The target is a CBS domain-containing protein from unclassified Candidatus Altiarchaeales.

Target sequence: MERDEFLEKVKRFYLVPAREIMSHDFPAVKRDEPIKKVIREISRQSVDHLWVVDSDNKAIGIVTEKDLLDGIKKPLFGEDIAWGALEIKSLLYRDVKTVEDMMTSRLFKCEPDTHLKEIVKLMVDNRIRHLPVIERGLPVGEITIDRIIKLVDKEFFD

Starting minibinder sequence: MTPKERERLETITALVAEYQRTVAELKRQVLSAEHIDQLLLRLLGFLQSQLRQIRARMRRDGIASDEDVDSVDFISLLISLAEQKVEANQ

Every structure and every effect on binding described here is a computational prediction, not a measurement.

Trial 1. Binder R42, in helix 2, forms a salt bridge with target D153 and lies against F157. In the model, does R42Y tighten or loosen the complex?

Result: It loosens the modelled complex greatly, leaving no reliable pose. Tyrosine cannot replace the charge pairing, which may anchor this helix.

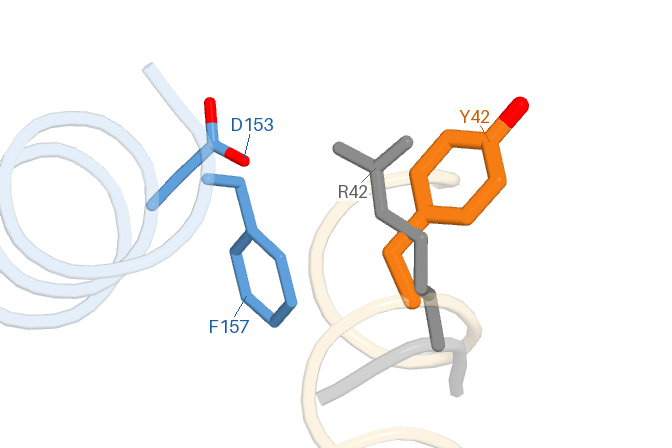
R42Y beside target D153 and F157, with the old side chain gray, the new one orange and target residues blue. Throughout, dashed lines are the polar contacts of just the one model drawn; some don't hold up in repeat predictions, and the text doesn't count them.

Trial 2. Binder E25, in helix 1, hydrogen-bonds to target S43. Does E25Q make the binder stick better?

Result: No, predicted binding stays roughly where it was. Q25 rests against S43 and bonds to its backbone, so the charge seems dispensable.

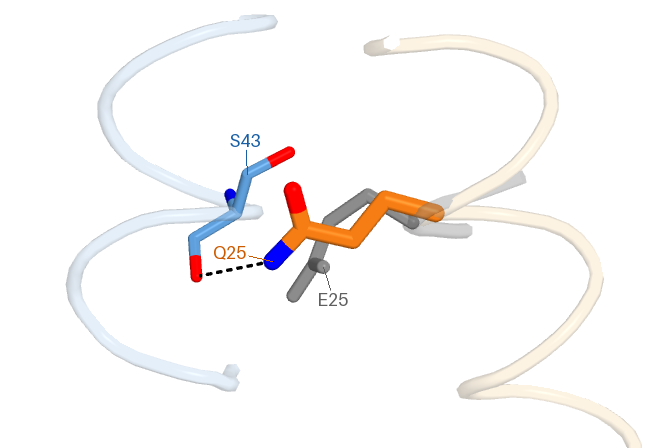
E25Q with target S43.

Trial 3. Binder A82, in helix 3, makes no lasting contact with the target. Is A82E an improvement or a regression over the parent, the best design so far?

Result: A large predicted regression, with no dependable pose. A longer, charged side chain may fit poorly near the target's hydrophobic I149, or disturb the binder's own packing.

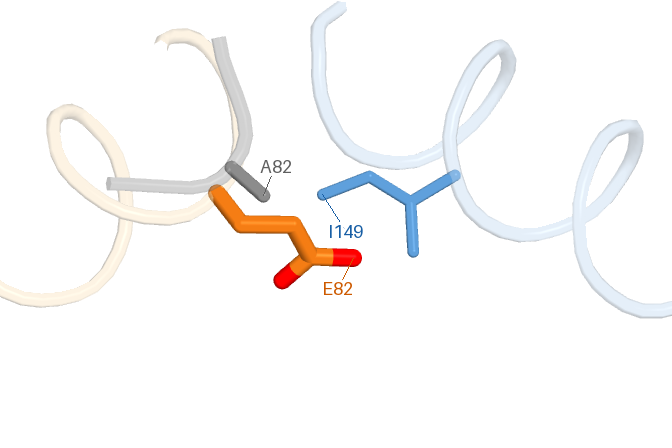
A82E with target I149.

Trial 4. Binder D70, in helix 3, touches target Y14 and forms a salt bridge with K117. Does D70N tighten or loosen the complex?

Result: Neither; modelled binding is about the same. N70 keeps the Y14 contact without the salt bridge, suggesting that the bridge contributes little.

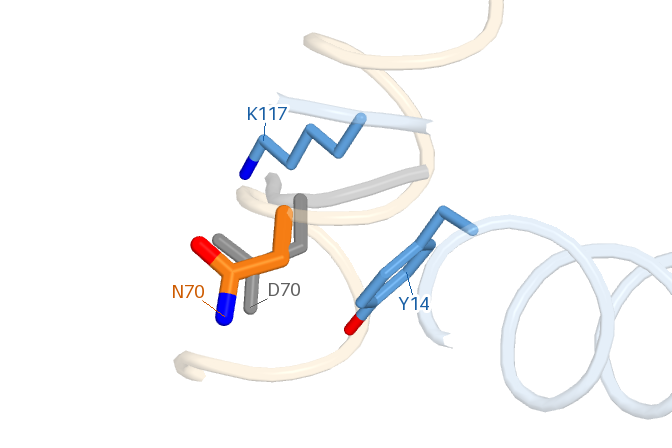
D70N with target Y14 and K117.

Trial 5. Binder E25 still has its hydrogen bond to target S43. Does E25Y help the binder hold on?

Result: No, it makes predicted binding worse. Y25 touches S43 and S46 and hydrogen-bonds to S46. These contacts do not explain the loss, though a ring may suit the site less well than slimmer glutamate or glutamine.

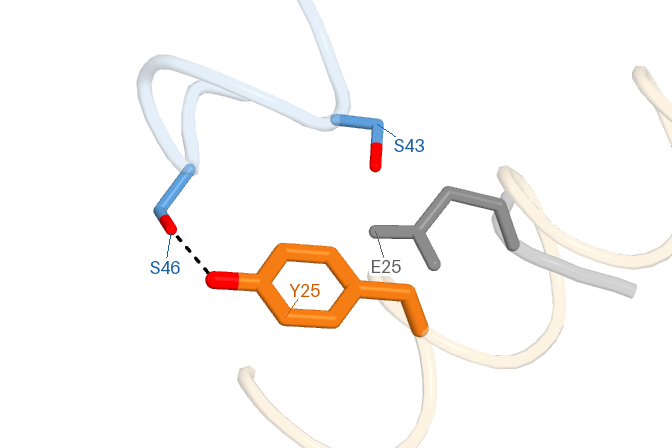
E25Y with target S43 and S46.

Trial 6. Binder E18, in helix 1, only grazes target K36. Is E18Y a step forward or back?

Result: A step back in predicted binding. Y18 finds no stable partner. Losing a weak attraction to the lysine could matter, but the evidence is thin.

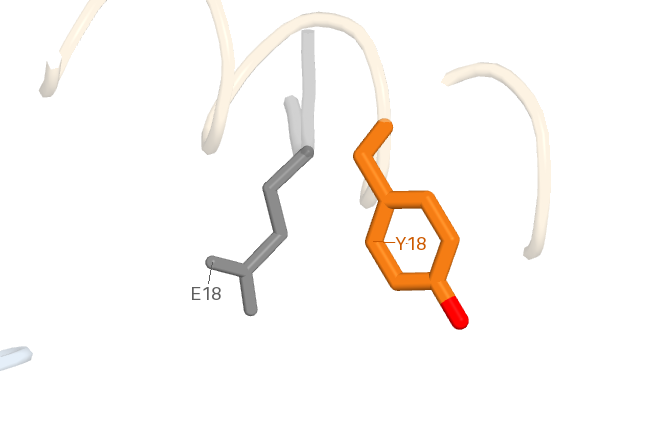
E18Y, with the old binder laid onto the new pose and no target residue near enough to draw.

Trial 7. Binder D68, in helix 3, brushes target L7. Does D68M strengthen or weaken the complex?

Result: Neither, in the model. Methionine also just skims L7, apparently gaining nothing from being hydrophobic.

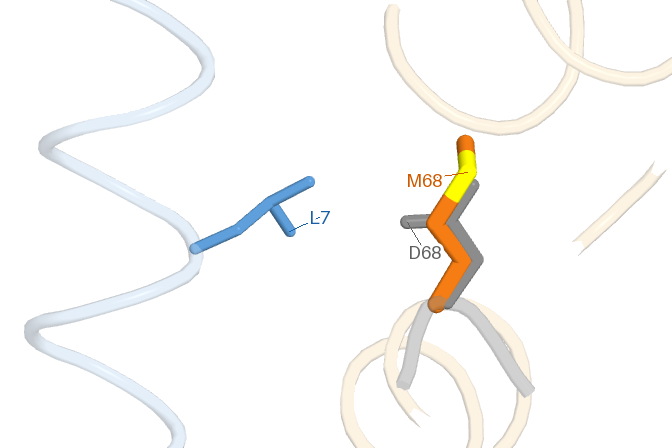
D68M with target L7.

Trial 8. Binder L78, in helix 3, sits against target V120 and V152. Does L78F make the binder stick better?

Result: Yes, it improves predicted binding, and L78F is carried forward. F78 meets target F6, F13 and F156, so the larger ring probably fills this aromatic pocket better. The pose also shifts: binder S65 gains a hydrogen bond to target R3, while binder E25 loses its bond to S43.

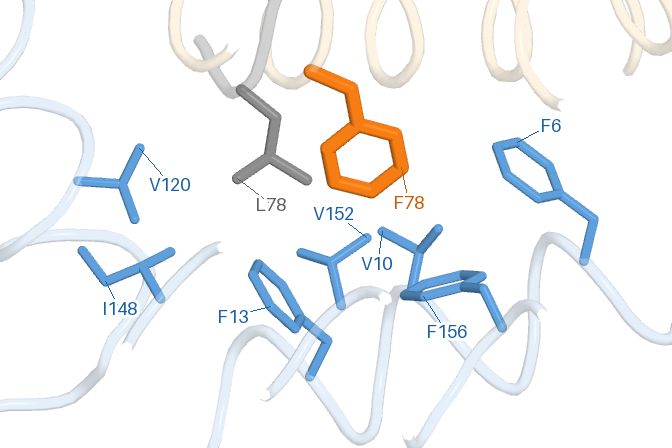
L78F among target F6, V10, F13, V120, I148, V152 and F156.

Trial 9. In the new parent, binder D70 only grazes target L7. Is D70E an improvement or a regression?

Result: A large predicted regression. E70 hydrogen-bonds to target Y14 and pairs with K117, but the pose moves, and binder L39 and S65 lose contacts. The rearrangement may cost more than the new bonds provide.

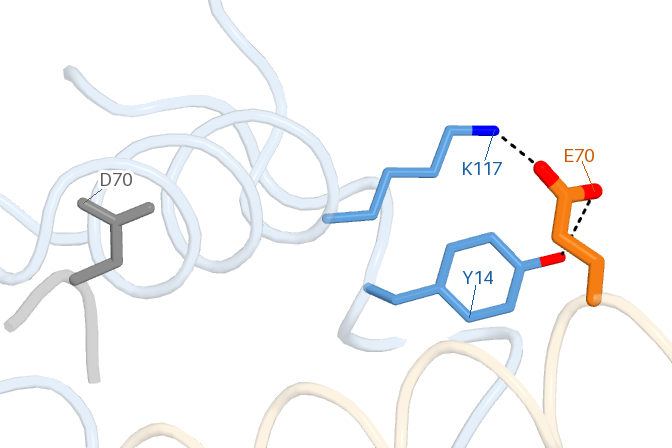
D70E with target Y14 and K117, the old binder laid onto the new pose.

Trial 10. Binder E67, in helix 3, lies against target R3 and L7. Does E67Q tighten or loosen the complex?

Result: It tightens the modelled complex, and E67Q is kept. Q67 touches the same residues, and binder L81 gains contact with target V124. A neutral amide may sit more comfortably than an acid near target D4.

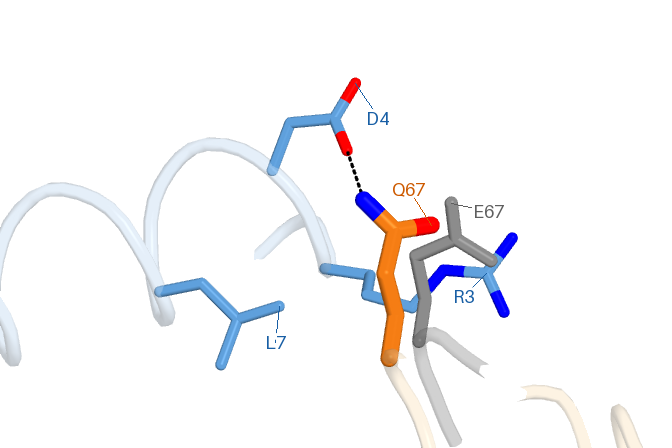
E67Q with target R3, D4 and L7.

Trial 11. Binder F78 now nestles against target F13 and V152. Does F78Y give a better grip?

Result: No, it makes predicted binding far worse. Y78 keeps those neighbours, while binder L39 loses target I149. The likely cost is burying a hydroxyl in a nonpolar pocket.

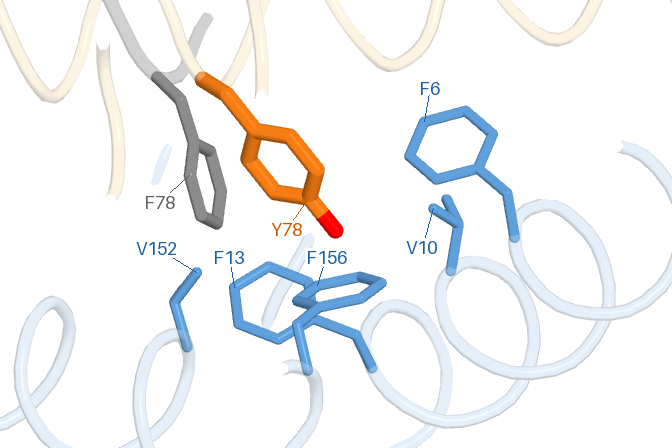
F78Y among target F6, V10, F13, V152 and F156.

Trial 12. Binder Q84, in helix 3, contacts target R127 and I145. Is Q84M an advance or a setback?

Result: A predicted advance, and Q84M joins the parent. M84 also reaches target I128, and binder F78 picks up I148. A flexible, nonpolar side chain probably suits these isoleucines better than an amide does.

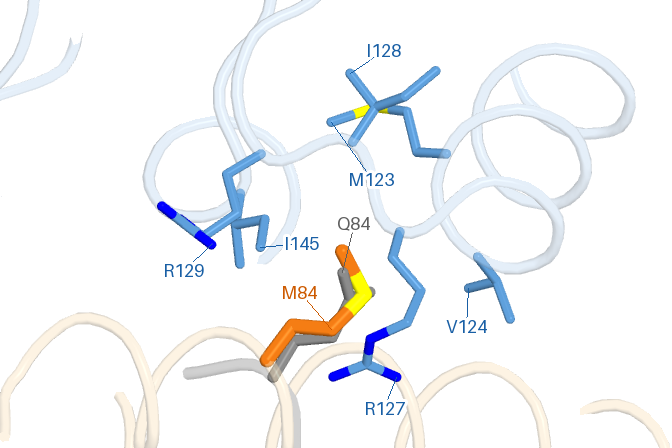
Q84M among target M123, V124, R127, I128, R129 and I145.

Trial 13. Binder D70 still just brushes target L7. With E67Q and Q84M in place, does D70E tighten or loosen the complex?

Result: Neither; modelled binding is essentially unchanged. E70 simply rests on L7. The earlier penalty therefore seems tied to that parent and its change of pose, rather than to glutamate itself.

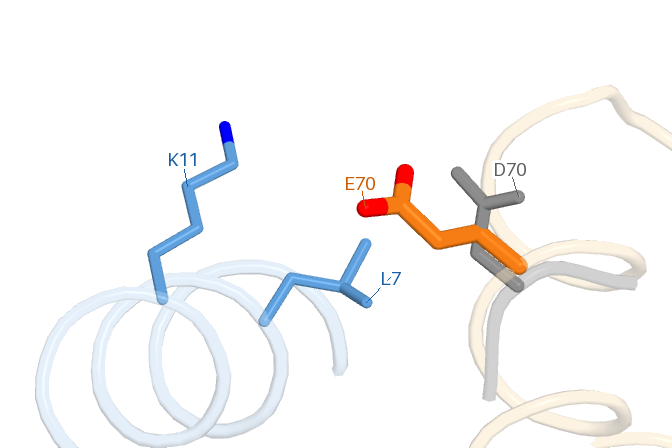
D70E with target L7 and K11.

Trial 14. Binder F46, in helix 2, lies against target F6, F156 and F157. Does F46L make the binder stick better?

Result: Yes, predicted binding improves, and F46L is kept. L46 retains those partners and adds target M1. Binder I36 gains target D146, I149 and K150, although binder L39, L43 and L81 give up some packing. The smaller side chain may let helix 2 settle more favorably.

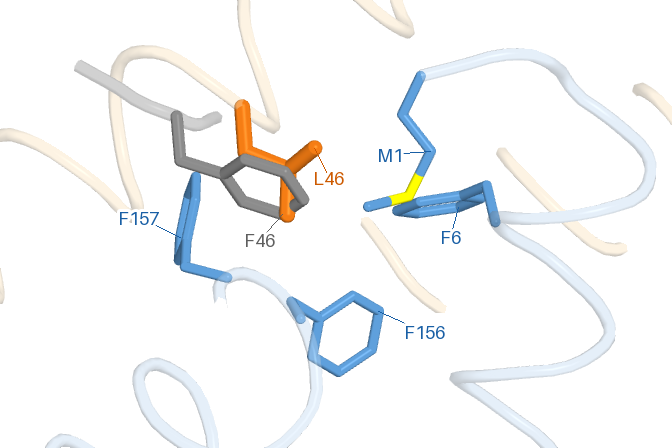
F46L with target M1, F6, F156 and F157.

Trial 15. Binder D70 remains in glancing contact with target L7. Is D70K an improvement or a regression?

Result: Neither; it is predicted to perform on par. K70 also only grazes L7, so charge seems unimportant here.

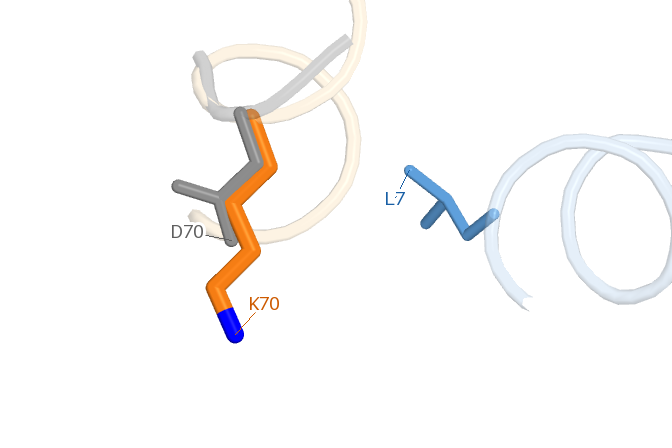
D70K with target L7.

Trial 16. At the same spot, where binder D70 skims target L7, does D70W tighten or loosen the complex?

Result: Neither, by the prediction. W70 makes no lasting contact, and binder Q67 loses a hydrogen bond to target D4 at no clear cost. Position 70 appears to lie outside the main interface in this pose.

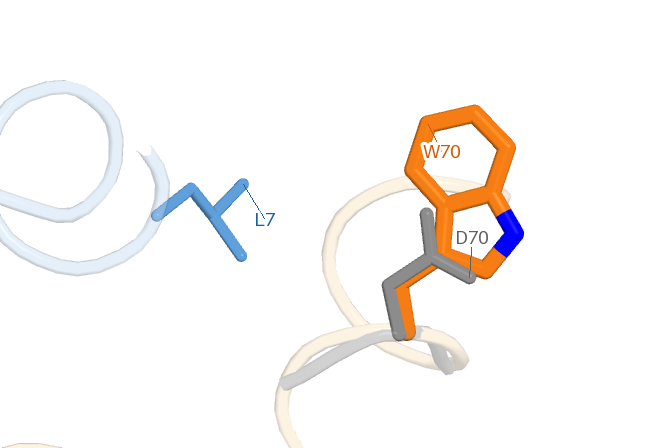
D70W with target L7.

Trial 17. Binder L77, in helix 3, covers target V120 and V124. Does L77Q help the binder hold on?

Result: No, predicted binding stays about level. Q77 keeps only V120, which binder L81 now also touches, and binder I36 loses its contacts. Position 77 may be exposed enough to tolerate an amide.

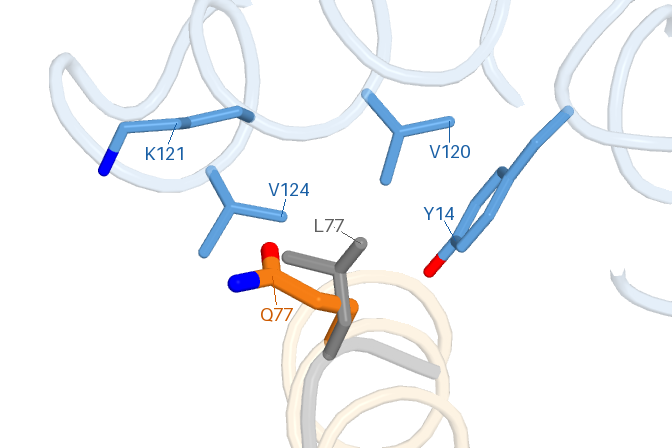
L77Q with target Y14, V120, K121 and V124.

Trial 18. Binder R42 still pairs with target D153 and leans on F157. Is R42L an improvement or a regression?

Result: A large predicted regression. L42 has no steady hold on the target, and binder I36 loses its contacts. With tyrosine and leucine both faring badly, the salt bridge is probably what this position needs.

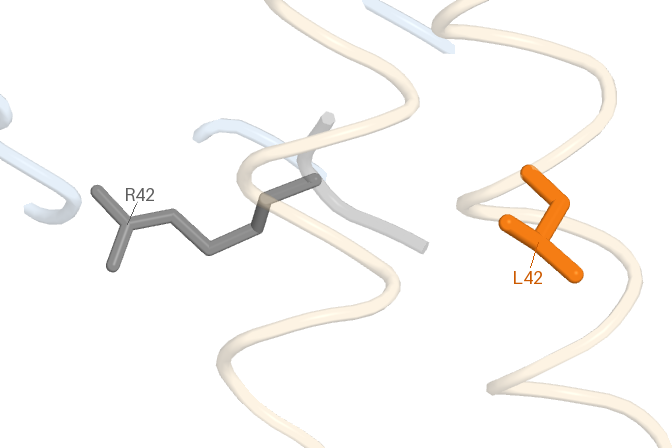
R42L, with the old binder laid onto the new pose and no target residue near enough to draw.

The best design combines L78F, E67Q, Q84M and F46L. It is predicted to bind far better than the start, with a confidently modelled interface.

Final sequence: MTPKERERLETITALVAEYQRTVAELKRQVLSAEHIDQLLLRLLGLLQSQLRQIRARMRRDGIASDQDVDSVDFISLFISLAEMKVEANQ

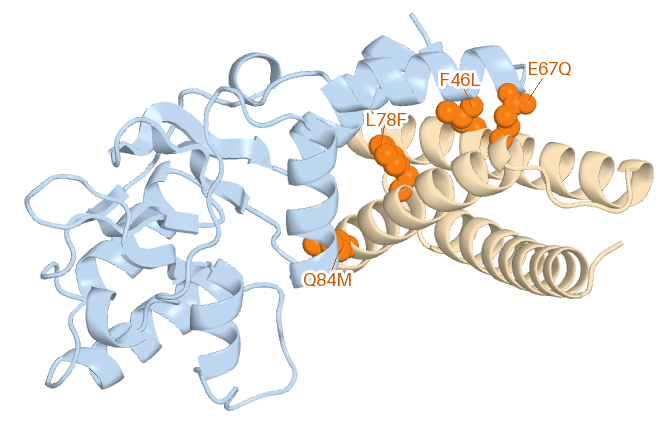
The final complex, with the target pale blue, the binder pale orange and the side chains that differ from the start as orange spheres.

The predictions favor a binder whose helices 2 and 3 lay nonpolar side chains across the target's hydrophobic face. Phenylalanine suits binder position 78, against target F13 and V152. Leucine suits 46, against target F6, F156 and F157, and methionine suits 84, near target I128 and I145. Binder F74 and L81 add to this core, though neither was varied.

Around the core, the models favor arginine at binder position 42 to pair with target D153, and neutral glutamine at 67, which in the final design hydrogen-bonds to target R3 and D4. Binder positions 68, 70 and 77 tolerate some change without predicted gain, although glutamate at 70 is costly in one parent. The predictions argue against replacing binder R42 with tyrosine or leucine, adding a hydroxyl at 78, placing glutamate at 82, or putting tyrosine at 18 or 25.